Biochemist: Our starting design is an antibody Fv against a DUF2624 domain-containing protein from Pallidibacillus, possibly just one domain of it.

Target: MKFLEKIINAKLNGISGKELQKFAFQFNIDVTLEQAELVSRYLKGKNIDVFNKTDRENLLKEISNIAGPETAKKVNQLFSNFVN

Starting design: VH: QVQLQESGPGLVKPSETLSLTCTVSGGSVSDSMARWGWIRQPPGKGLEWIGSIYAGSLTNYNPSLKSRVTISVDTSKNQFSLKMNSMTAADTAVYYCAREDLKLSIESDLSLTLTPSYWGQGTLVTVSS VL: QSALTQPPSVSGAPGQRVAISCTGSSATIGDGNEVHWYQQLPRTAPKLLIYGNNKRSSGVPDRFSGSQSGTSASLVITGLQPEDEADYFCQSADLDLRVRVFGTGTKVTVL

Computed backbone of the complex, before any changes:
Amino acid sequence: MKFLEKIINAKLNGISGKELQKFAFQFNIDVTLEQAELVSRYLKGKNIDVFNKTDRENLLKEISNIAGPETAKKVNQLFSNFVN
Amino acid sequence: QVQLQESGPGLVKPSETLSLTCTVSGGSVSDSMARWGWIRQPPGKGLEWIGSIYAGSLTNYNPSLKSRVTISVDTSKNQFSLKMNSMTAADTAVYYCAREDLKLSIESDLSLTLTPSYWGQGTLVTVSS
Amino acid sequence: QSALTQPPSVSGAPGQRVAISCTGSSATIGDGNEVHWYQQLPRTAPKLLIYGNNKRSSGVPDRFSGSQSGTSASLVITGLQPEDEADYFCQSADLDLRVRVFGTGTKVTVL
Repeated sequence: MKFLEKIINAKLNGISGKELQKFAFQFNIDVTLEQAELVSRYLKGKNIDVFNKTDRENLLKEISNIAGPETAKKVNQLFSNFVN
Repeated sequence: QVQLQESGPGLVKPSETLSLTCTVSGGSVSDSMARWGWIRQPPGKGLEWIGSIYAGSLTNYNPSLKSRVTISVDTSKNQFSLKMNSMTAADTAVYYCAREDLKLSIESDLSLTLTPSYWGQGTLVTVSS
Repeated sequence: QSALTQPPSVSGAPGQRVAISCTGSSATIGDGNEVHWYQQLPRTAPKLLIYGNNKRSSGVPDRFSGSQSGTSASLVITGLQPEDEADYFCQSADLDLRVRVFGTGTKVTVL
């Protein structure tokens, strides 16, 4: 799990909007390209650790603002599946 | 050594609901590294993706089938299921369940992809009066 | 509906090279969606052969190779063997339609 966590964090911190949209689709999460570009902009340069509770909560708030609470709920389910 | 076995009726009447179950052994339906899918193949024809489920609740369905398809997980039985309403003769096919494993690639760009790596043997479902 | 087009059949003698095309669109392969390949022997379930355009699944001989360019992908079998006689399917995605799609399938016949 810890090796995969490092891979996921590295992927997310450099990810483009288009690549984020494809990544989300792999996990059955639908976002528009516009939404994915905005989330990508938030992620860029911050070295976010999505397996850290504070970083994850801040990211989920941003996703809720950008893509709505239902999408944020789905993304939270994705992260919870990896954390547990 | 994940193994998948489809079970359900081989014959369904037109307009009725197909219900299939995939029993997983050698692994868990709750595995965070796997997506669980249904694919079908009409006799002598190609493969059609029906849909998949990740994390027990994140579903994605082929848009052409979405209005009549439900995929669900039963963690207590280590199974996942397909229900398809309003069956017609065009739905006659071999139905496969699959485990879609997370594949890591580091060539040119870091990528993670889920692709069907383990398939059940398939079960023929015939829609006939 | 979105589809990936393959030739219905190709054939070759043992030891020859055969190539199977997989033609998509700007919304599928042309949108950077990866291509996977499956081998289906008679009366069996498909088996993953190539994933991520060009990576061989475990146990797949190096005479199988995949490539992608533009809106198309290709599976090449060199040194064709009698056991390679099977149906071959490509698979990708269309993010605009939110669907995972298989190719139309190609029957490989070994002469």

How does it sit?

Structural biologist: Every structure here, like every gain, loss or tie, is computed rather than measured. H: and L: mark the binder's heavy and light chains, numbered sequentially; target residues have no prefix.

The binder surrounds a helix end and the adjoining loop, F25 through N28. H:R35 and H:L114 hydrogen-bond to Q26, H:S52 and H:L58 to N28, and H:Y54 rests against F27 and L78. CDR-H3 leucines cover I7 and F23, while the light chain meets K18, K22, F25 and D30. Each step is compared with the baseline, the best design so far.

Biochemist: Is the variant with H:T113K, L:N33V and L:L95G an improvement?

Structural biologist: No, it's predicted to be a large setback. H:K113 loses threonine's hydrogen bond to Q26. L:G95 bonds to K22 through its backbone but lacks the side chain that covers Q21, K22 and F25, plausibly a costly loss.

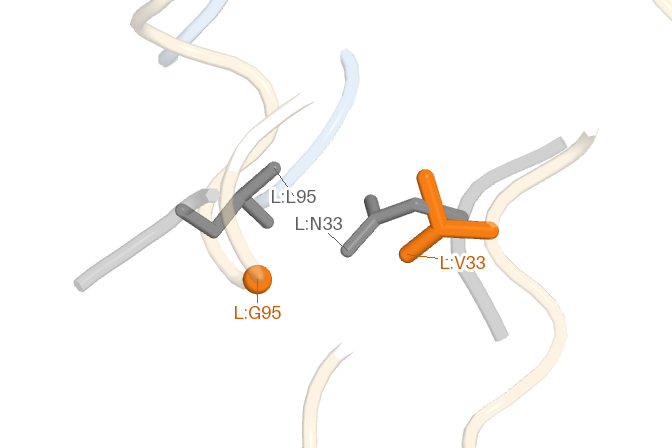
L:L95G and L:N33V, old binder overlaid on the new pose, with old side chains gray and new ones orange; target residues, otherwise blue, are too distant to draw. Dashes in these pictures mark polar contacts in a single prediction; the discussion ignores those that don't recur across predictions.

Biochemist: Will H:S32R, H:T113R and L:R100Y make it bind worse?

Structural biologist: No, about equally in the prediction, so the baseline stays. H:R32 reaches M1 and the N84 backbone, perhaps offsetting the Q26 bond that H:R113 lacks. L:Y100 reproduces arginine's contacts with F25.

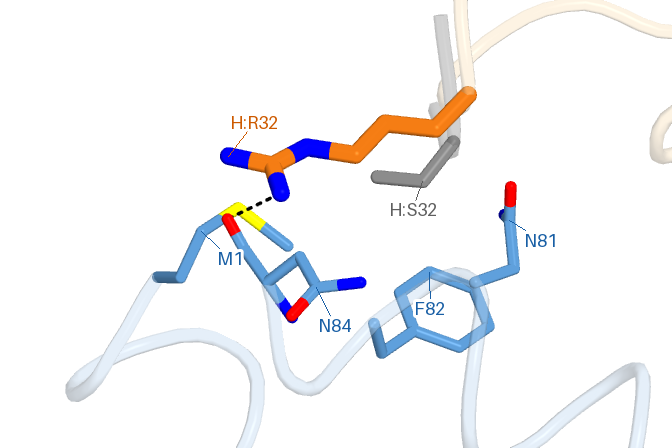
H:S32R with target M1, N81, F82 and N84.

Biochemist: Following H:M33R, H:R35G and H:L58A, how does it compare?

Structural biologist: Predicted binding is far worse. H:R33 trades L4 for N81, H:G35 cannot reach the Q26 backbone, and H:A58 lets go of N28 and I29. The shortened side chains probably loosen the central grip.

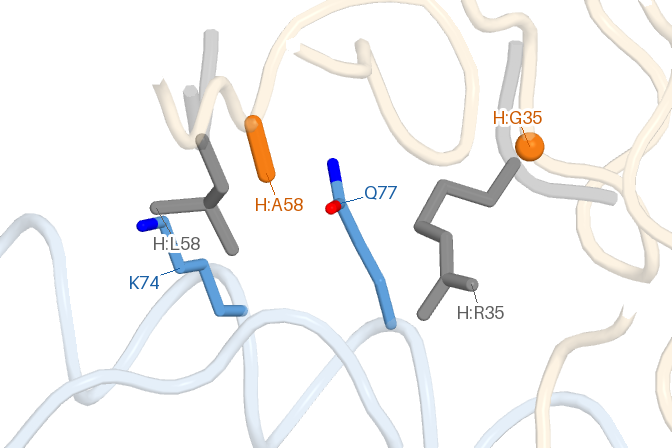
H:L58A and H:R35G with target K74 and Q77, old binder overlaid on the new pose.

Biochemist: Do H:R35N, H:L112I and H:L114Q improve binding, or are they a liability?

Structural biologist: They're a predicted liability. H:N35 keeps the Q26 backbone bond and H:I112 gains Q26 and F27, but H:Q114 loses F27 and its own backbone bond to Q26. A polar amide may suit that aromatic neighbor poorly.

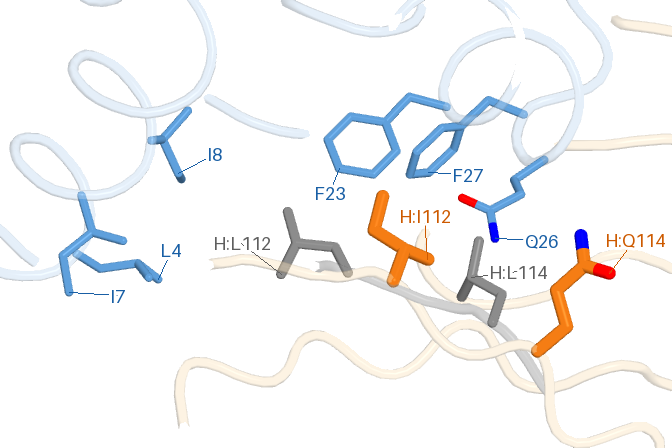
H:L112I and H:L114Q with target residues including F23, Q26 and F27.

Biochemist: How do you rate H:L58F, L:R98S and L:V99L?

Structural biologist: Most likely neutral for modelled binding, and they aren't kept. H:F58 retains leucine's contacts and adds Q77. L:S98 replaces the D30 salt bridge with a hydrogen bond, so that charge pair may be replaceable. L:L99, like valine, only grazes F25.

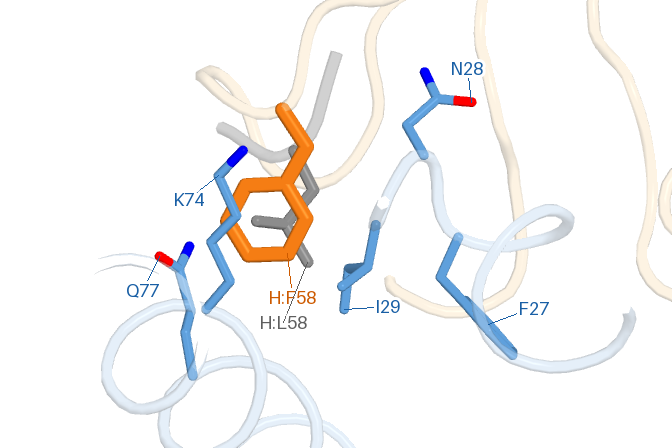
H:L58F with target F27, N28, I29, K74 and Q77.

Biochemist: Do H:L112K, H:L114F and L:A93T strengthen binding?

Structural biologist: No, it's expected to weaken. H:F114 preserves leucine's contacts and L:T93 settles against F25, but H:K112 nearly leaves F23, and nearby H:L110 loses I7. Charge on this hydrophobic patch is a plausible cause.

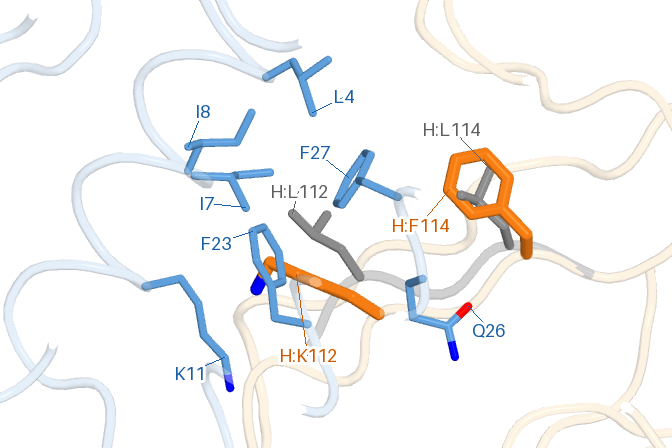
H:L114F and H:L112K with target residues including I7, F23, Q26 and F27.

Biochemist: Do H:L58Q, H:N60T, H:L114Y and L:V99A improve on the baseline?

Structural biologist: No, the prediction is much worse. H:T60 gains a hydrogen bond to N28, but H:S52 loses one, H:Q58 leaves I29, and L:G32 releases K22. H:Y114 keeps leucine's contacts. The cost may be spread across the interface.

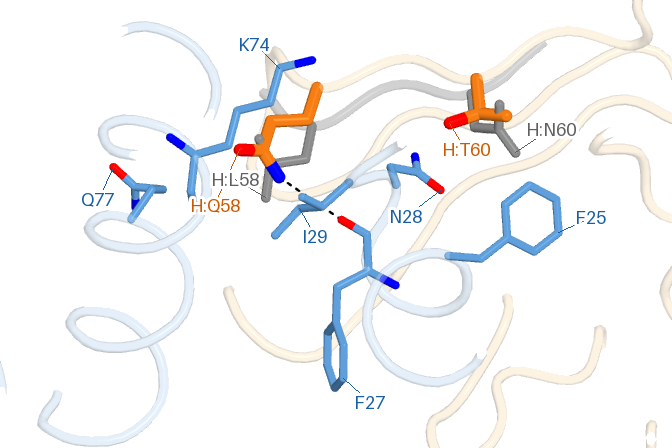
H:L58Q and H:N60T with target residues including N28, I29 and K74.

Biochemist: Is the H:S32E, H:L110Y and H:S111G variant going to bind worse?

Structural biologist: Yes, worse, as modelled. H:E32 shifts from N81 to M1. H:Y110 keeps I7 but loses both packing and a backbone bond with K11. A bulky ring beside a flexible glycine may unsettle this part of CDR-H3.

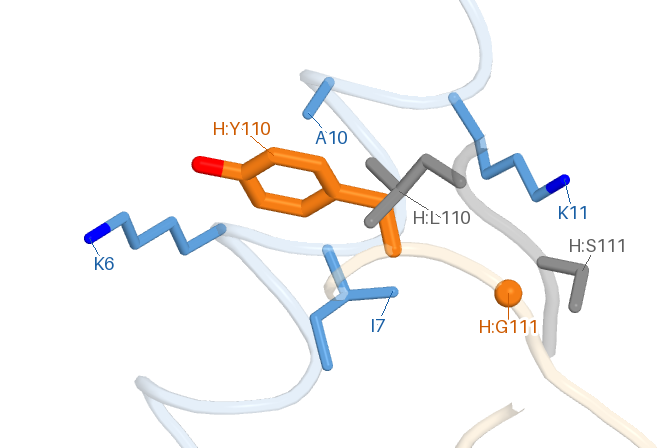
H:L110Y and H:S111G with target K6, I7, A10 and K11.

Biochemist: After H:S105V, H:T113Y and L:V99L, how does binding compare?

Structural biologist: It's predicted to be better, and this becomes the baseline. Direct contacts don't explain it: H:V105 stays off the target, H:Y113 gives up the Q26 hydrogen bond, and L:L99 merely brushes F25. Elsewhere, H:L104 meets L4, the H:L112 backbone bonds to Q26, and L:E34 forms a salt bridge with K22. The loops may be settling differently, though no single swap can take the credit.

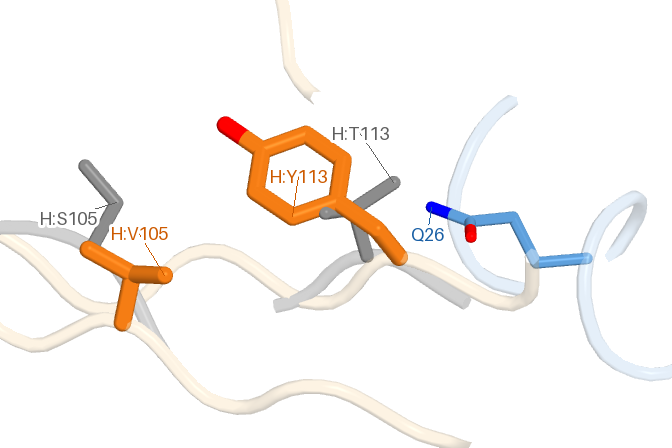
H:T113Y and H:S105V with target Q26.

Biochemist: Are H:L58I, H:I106E and H:Y113M a help or a liability?

Structural biologist: A liability, by the prediction. H:I58 adds L78 and H:M113 still skims Q26, but H:E106 loses a faint contact with I7. H:L104 also leaves L4, and the salt bridge from H:D109 to K11 breaks. The added acid may displace that stretch of loop.

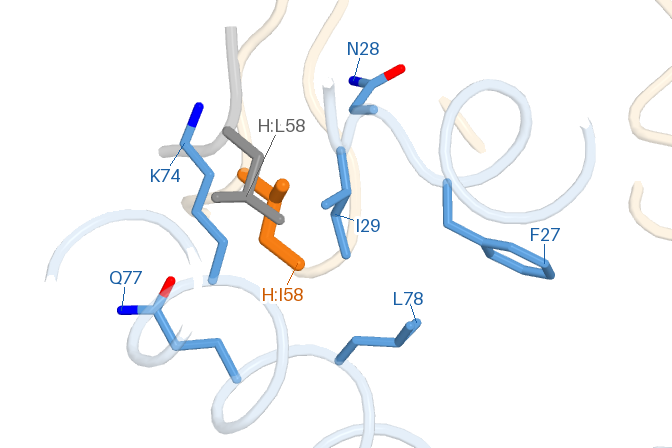
H:L58I with target residues including N28, K74, Q77 and L78.

Biochemist: Rate H:R35L, H:I106V, H:L112F and L:R100Y.

Structural biologist: Most likely harmful to computed binding. H:L35 touches F27, but its side chain cannot hydrogen-bond to the Q26 backbone. H:F112 moves from F27 toward I8 and K11, and both it and H:L114 lose their backbone bonds to Q26. New packing apparently fails to compensate.

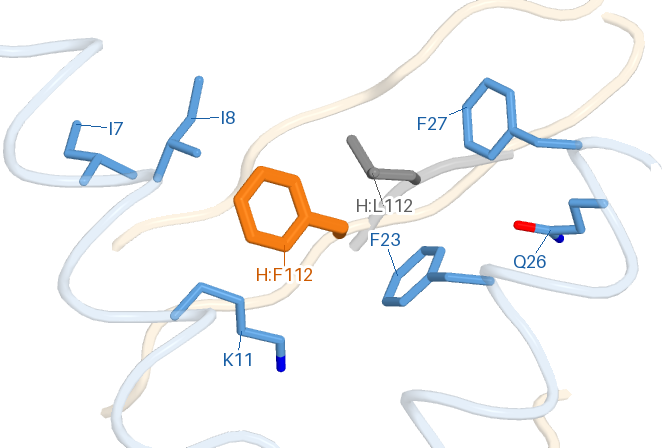
H:L112F with target I7, I8, K11, F23, Q26 and F27.

Biochemist: Do L:E34K, L:R98S and L:R100S strengthen binding?

Structural biologist: No, predicted binding is far weaker, and the variant can't be placed reliably on the target. In the baseline, L:E34 pairs with K22, L:R98 pairs with D30, and L:R100 holds F25 and N28. Reversing the acid's charge while removing both arginines probably undermines the light chain's hold.

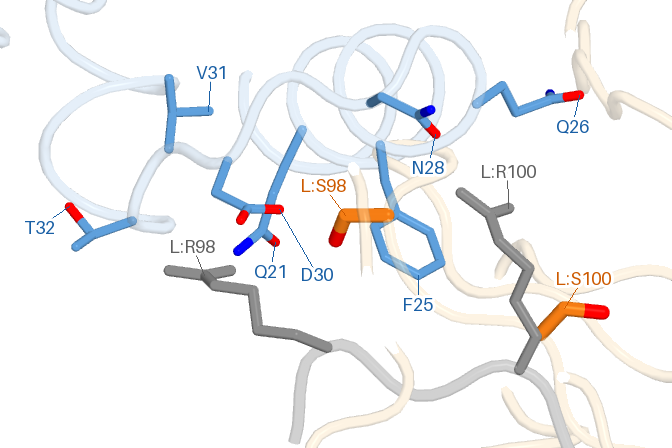
L:R98S and L:R100S overlaid on the baseline's pose, with target residues including F25, N28 and D30.

Biochemist: Is the variant with H:R35D, H:Y54H, H:D109Q and H:L114I an improvement?

Structural biologist: No, it's a large predicted decline. H:D35 loses the Q26 backbone bond, presumably because aspartate cannot donate to a carbonyl. H:H54 abandons F27 and L78 for a hydrogen bond to N81, and H:Q109 reduces the K11 salt bridge to a hydrogen bond. H:I114 keeps leucine's contacts.

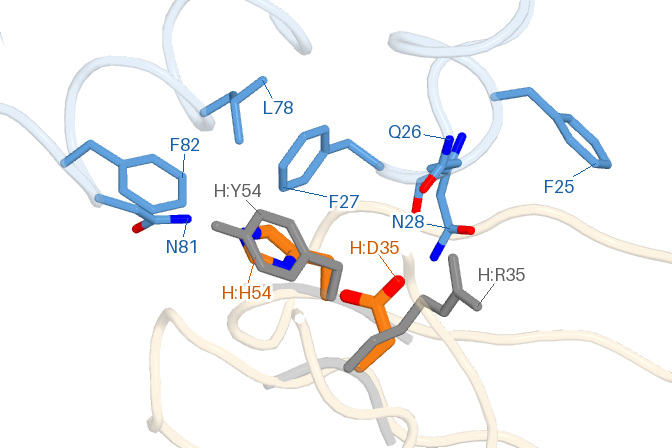
H:Y54H and H:R35D with target residues including Q26, F27, L78 and N81.

Biochemist: Will H:S32A, H:L102A and H:D109Y make it bind worse?

Structural biologist: No, it's expected to bind about equally, and the baseline stands. H:A32 still meets N81, while H:A102 loses only glancing contacts with F27 and F82. H:Y109 gives up the K11 salt bridge but also removes a negative charge near E19, so those effects may cancel.

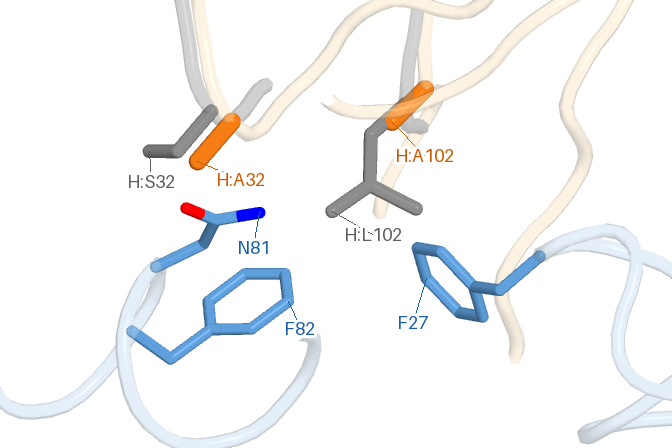
H:S32A and H:L102A with target F27, N81 and F82.

Biochemist: With H:S52L, H:L112F and L:E34K, how does it compare?

Structural biologist: Modelled binding is much worse. H:L52 leans on N28 without serine's hydrogen bonds, and L:K34 loses the K22 salt bridge. H:F112 adds F82, but H:R35 releases Q26 and H:Y54 leaves F27. Leucine may crowd a spot suited to a small polar residue.

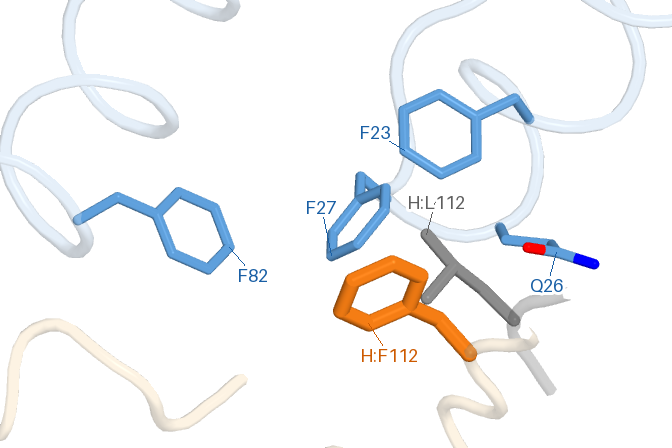
H:L112F with target F23, Q26, F27 and F82.

Biochemist: Do H:R35K, H:S57T, H:T59V and H:L114M improve binding or hurt it?

Structural biologist: They improve predicted binding, and all join the baseline. H:K35 keeps the Q26 backbone bond and adds one to N28, although L:R100 loses its hydrogen bonds to F25 and N28. H:T57 still bonds to Q77, H:V59 remains at the edge of N28, and H:M114 retains Q26 and F27. Lysine's bridging and methionine's flexibility may improve the fit, but neither is tested alone.

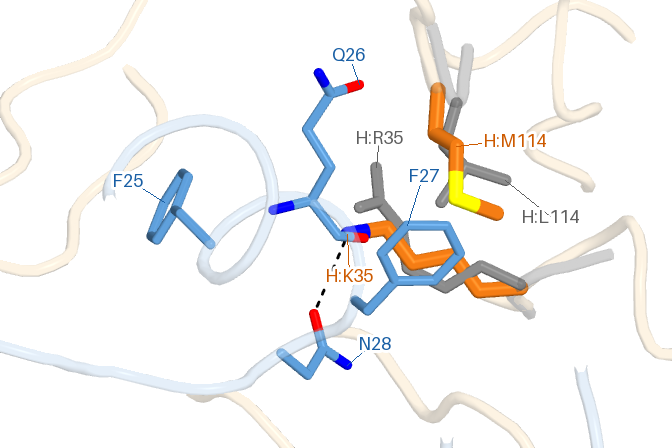
H:R35K and H:L114M with target F25, Q26, F27 and N28.

Biochemist: What's your rating of H:I53E, H:V59T and H:D109N?

Structural biologist: Most likely harmful, going by the prediction. H:N109 lies against K11 without the salt bridge, while H:E53 and H:T59 hardly reach N28, as before. That bridge also disappears in the neutral step containing H:D109Y, so the contacts don't fully explain this result.

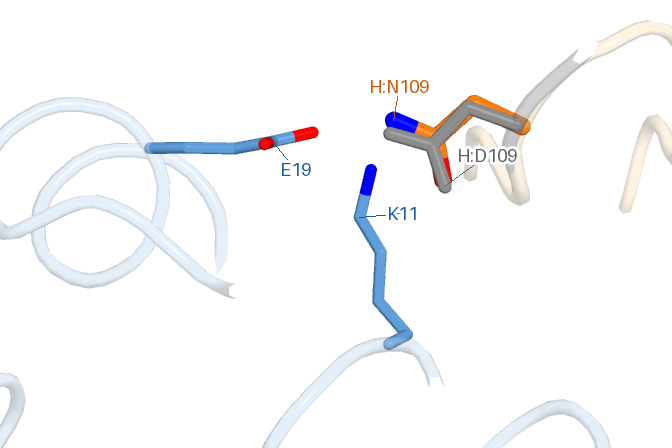
H:D109N with target K11 and E19.

Biochemist: Do H:K35Y, H:Y54V and H:M114L strengthen binding?

Structural biologist: No, it's predicted to weaken greatly. H:Y35 bonds to the F27 backbone instead of Q26 and N28. H:V54 loses F27 and L78, probably being too short, and H:L114 loses F27 and its backbone bond to Q26.

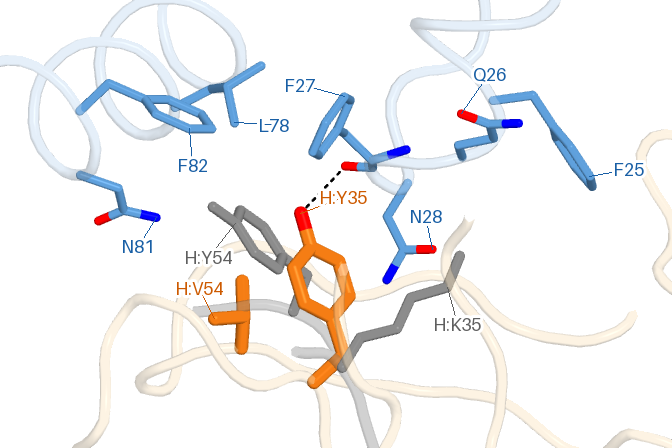
H:K35Y and H:Y54V with target residues including Q26, F27, N28 and L78.

Biochemist: Which design comes out best?

Structural biologist: The one carrying H:S105V, H:T113Y and L:V99L, followed by H:R35K, H:S57T, H:T59V and H:L114M. It is predicted to bind far better than the start, with a confidently modelled interface.

Final design: VH: QVQLQESGPGLVKPSETLSLTCTVSGGSVSDSMAKWGWIRQPPGKGLEWIGSIYAGTLVNYNPSLKSRVTISVDTSKNQFSLKMNSMTAADTAVYYCAREDLKLVIESDLSLYMTPSYWGQGTLVTVSS VL: QSALTQPPSVSGAPGQRVAISCTGSSATIGDGNEVHWYQQLPRTAPKLLIYGNNKRSSGVPDRFSGSQSGTSASLVITGLQPEDEADYFCQSADLDLRLRVFGTGTKVTVL

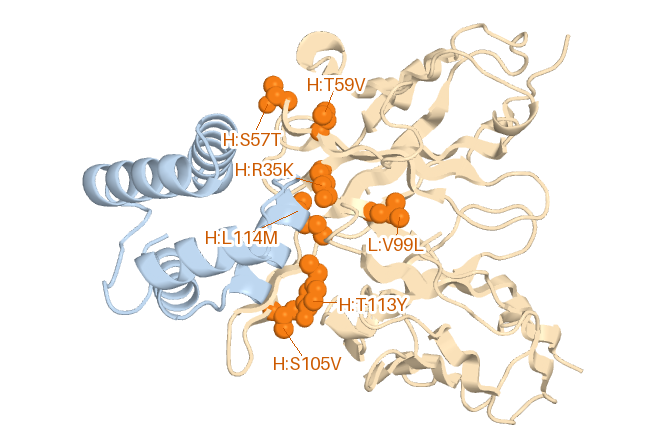
The final complex, target pale blue and binder pale orange, with side chains that differ from the start as orange spheres.

Biochemist: What does this target want from a binder?

Structural biologist: The predictions favor hydrogen bonds to Q26 and N28, surrounded by hydrophobic packing. Since the swaps come in groups, individual preferences are inferences. The center appears to want a long, flexible donor like H:K35, a small polar residue like H:S52, and a large aromatic like H:Y54 over F27 and L78. Nonpolar H:L110, H:L112 and H:M114 suit the surface formed by I7, I8, F23 and F27, with H:L58 against K74 and L:L95 over F25. At the rim, acidic L:D31 and L:E34 complement K18 and K22.

Steps that strip the central hydrogen bonds, shrink H:Y54 or L:L95, put polar side chains in place of H:L112 or H:M114, or reverse the charge of L:E34 all fare worse, so those are the changes to avoid. H:S32 and L:R98 look more forgiving, and residues with little direct contact may still matter through how they position the loops.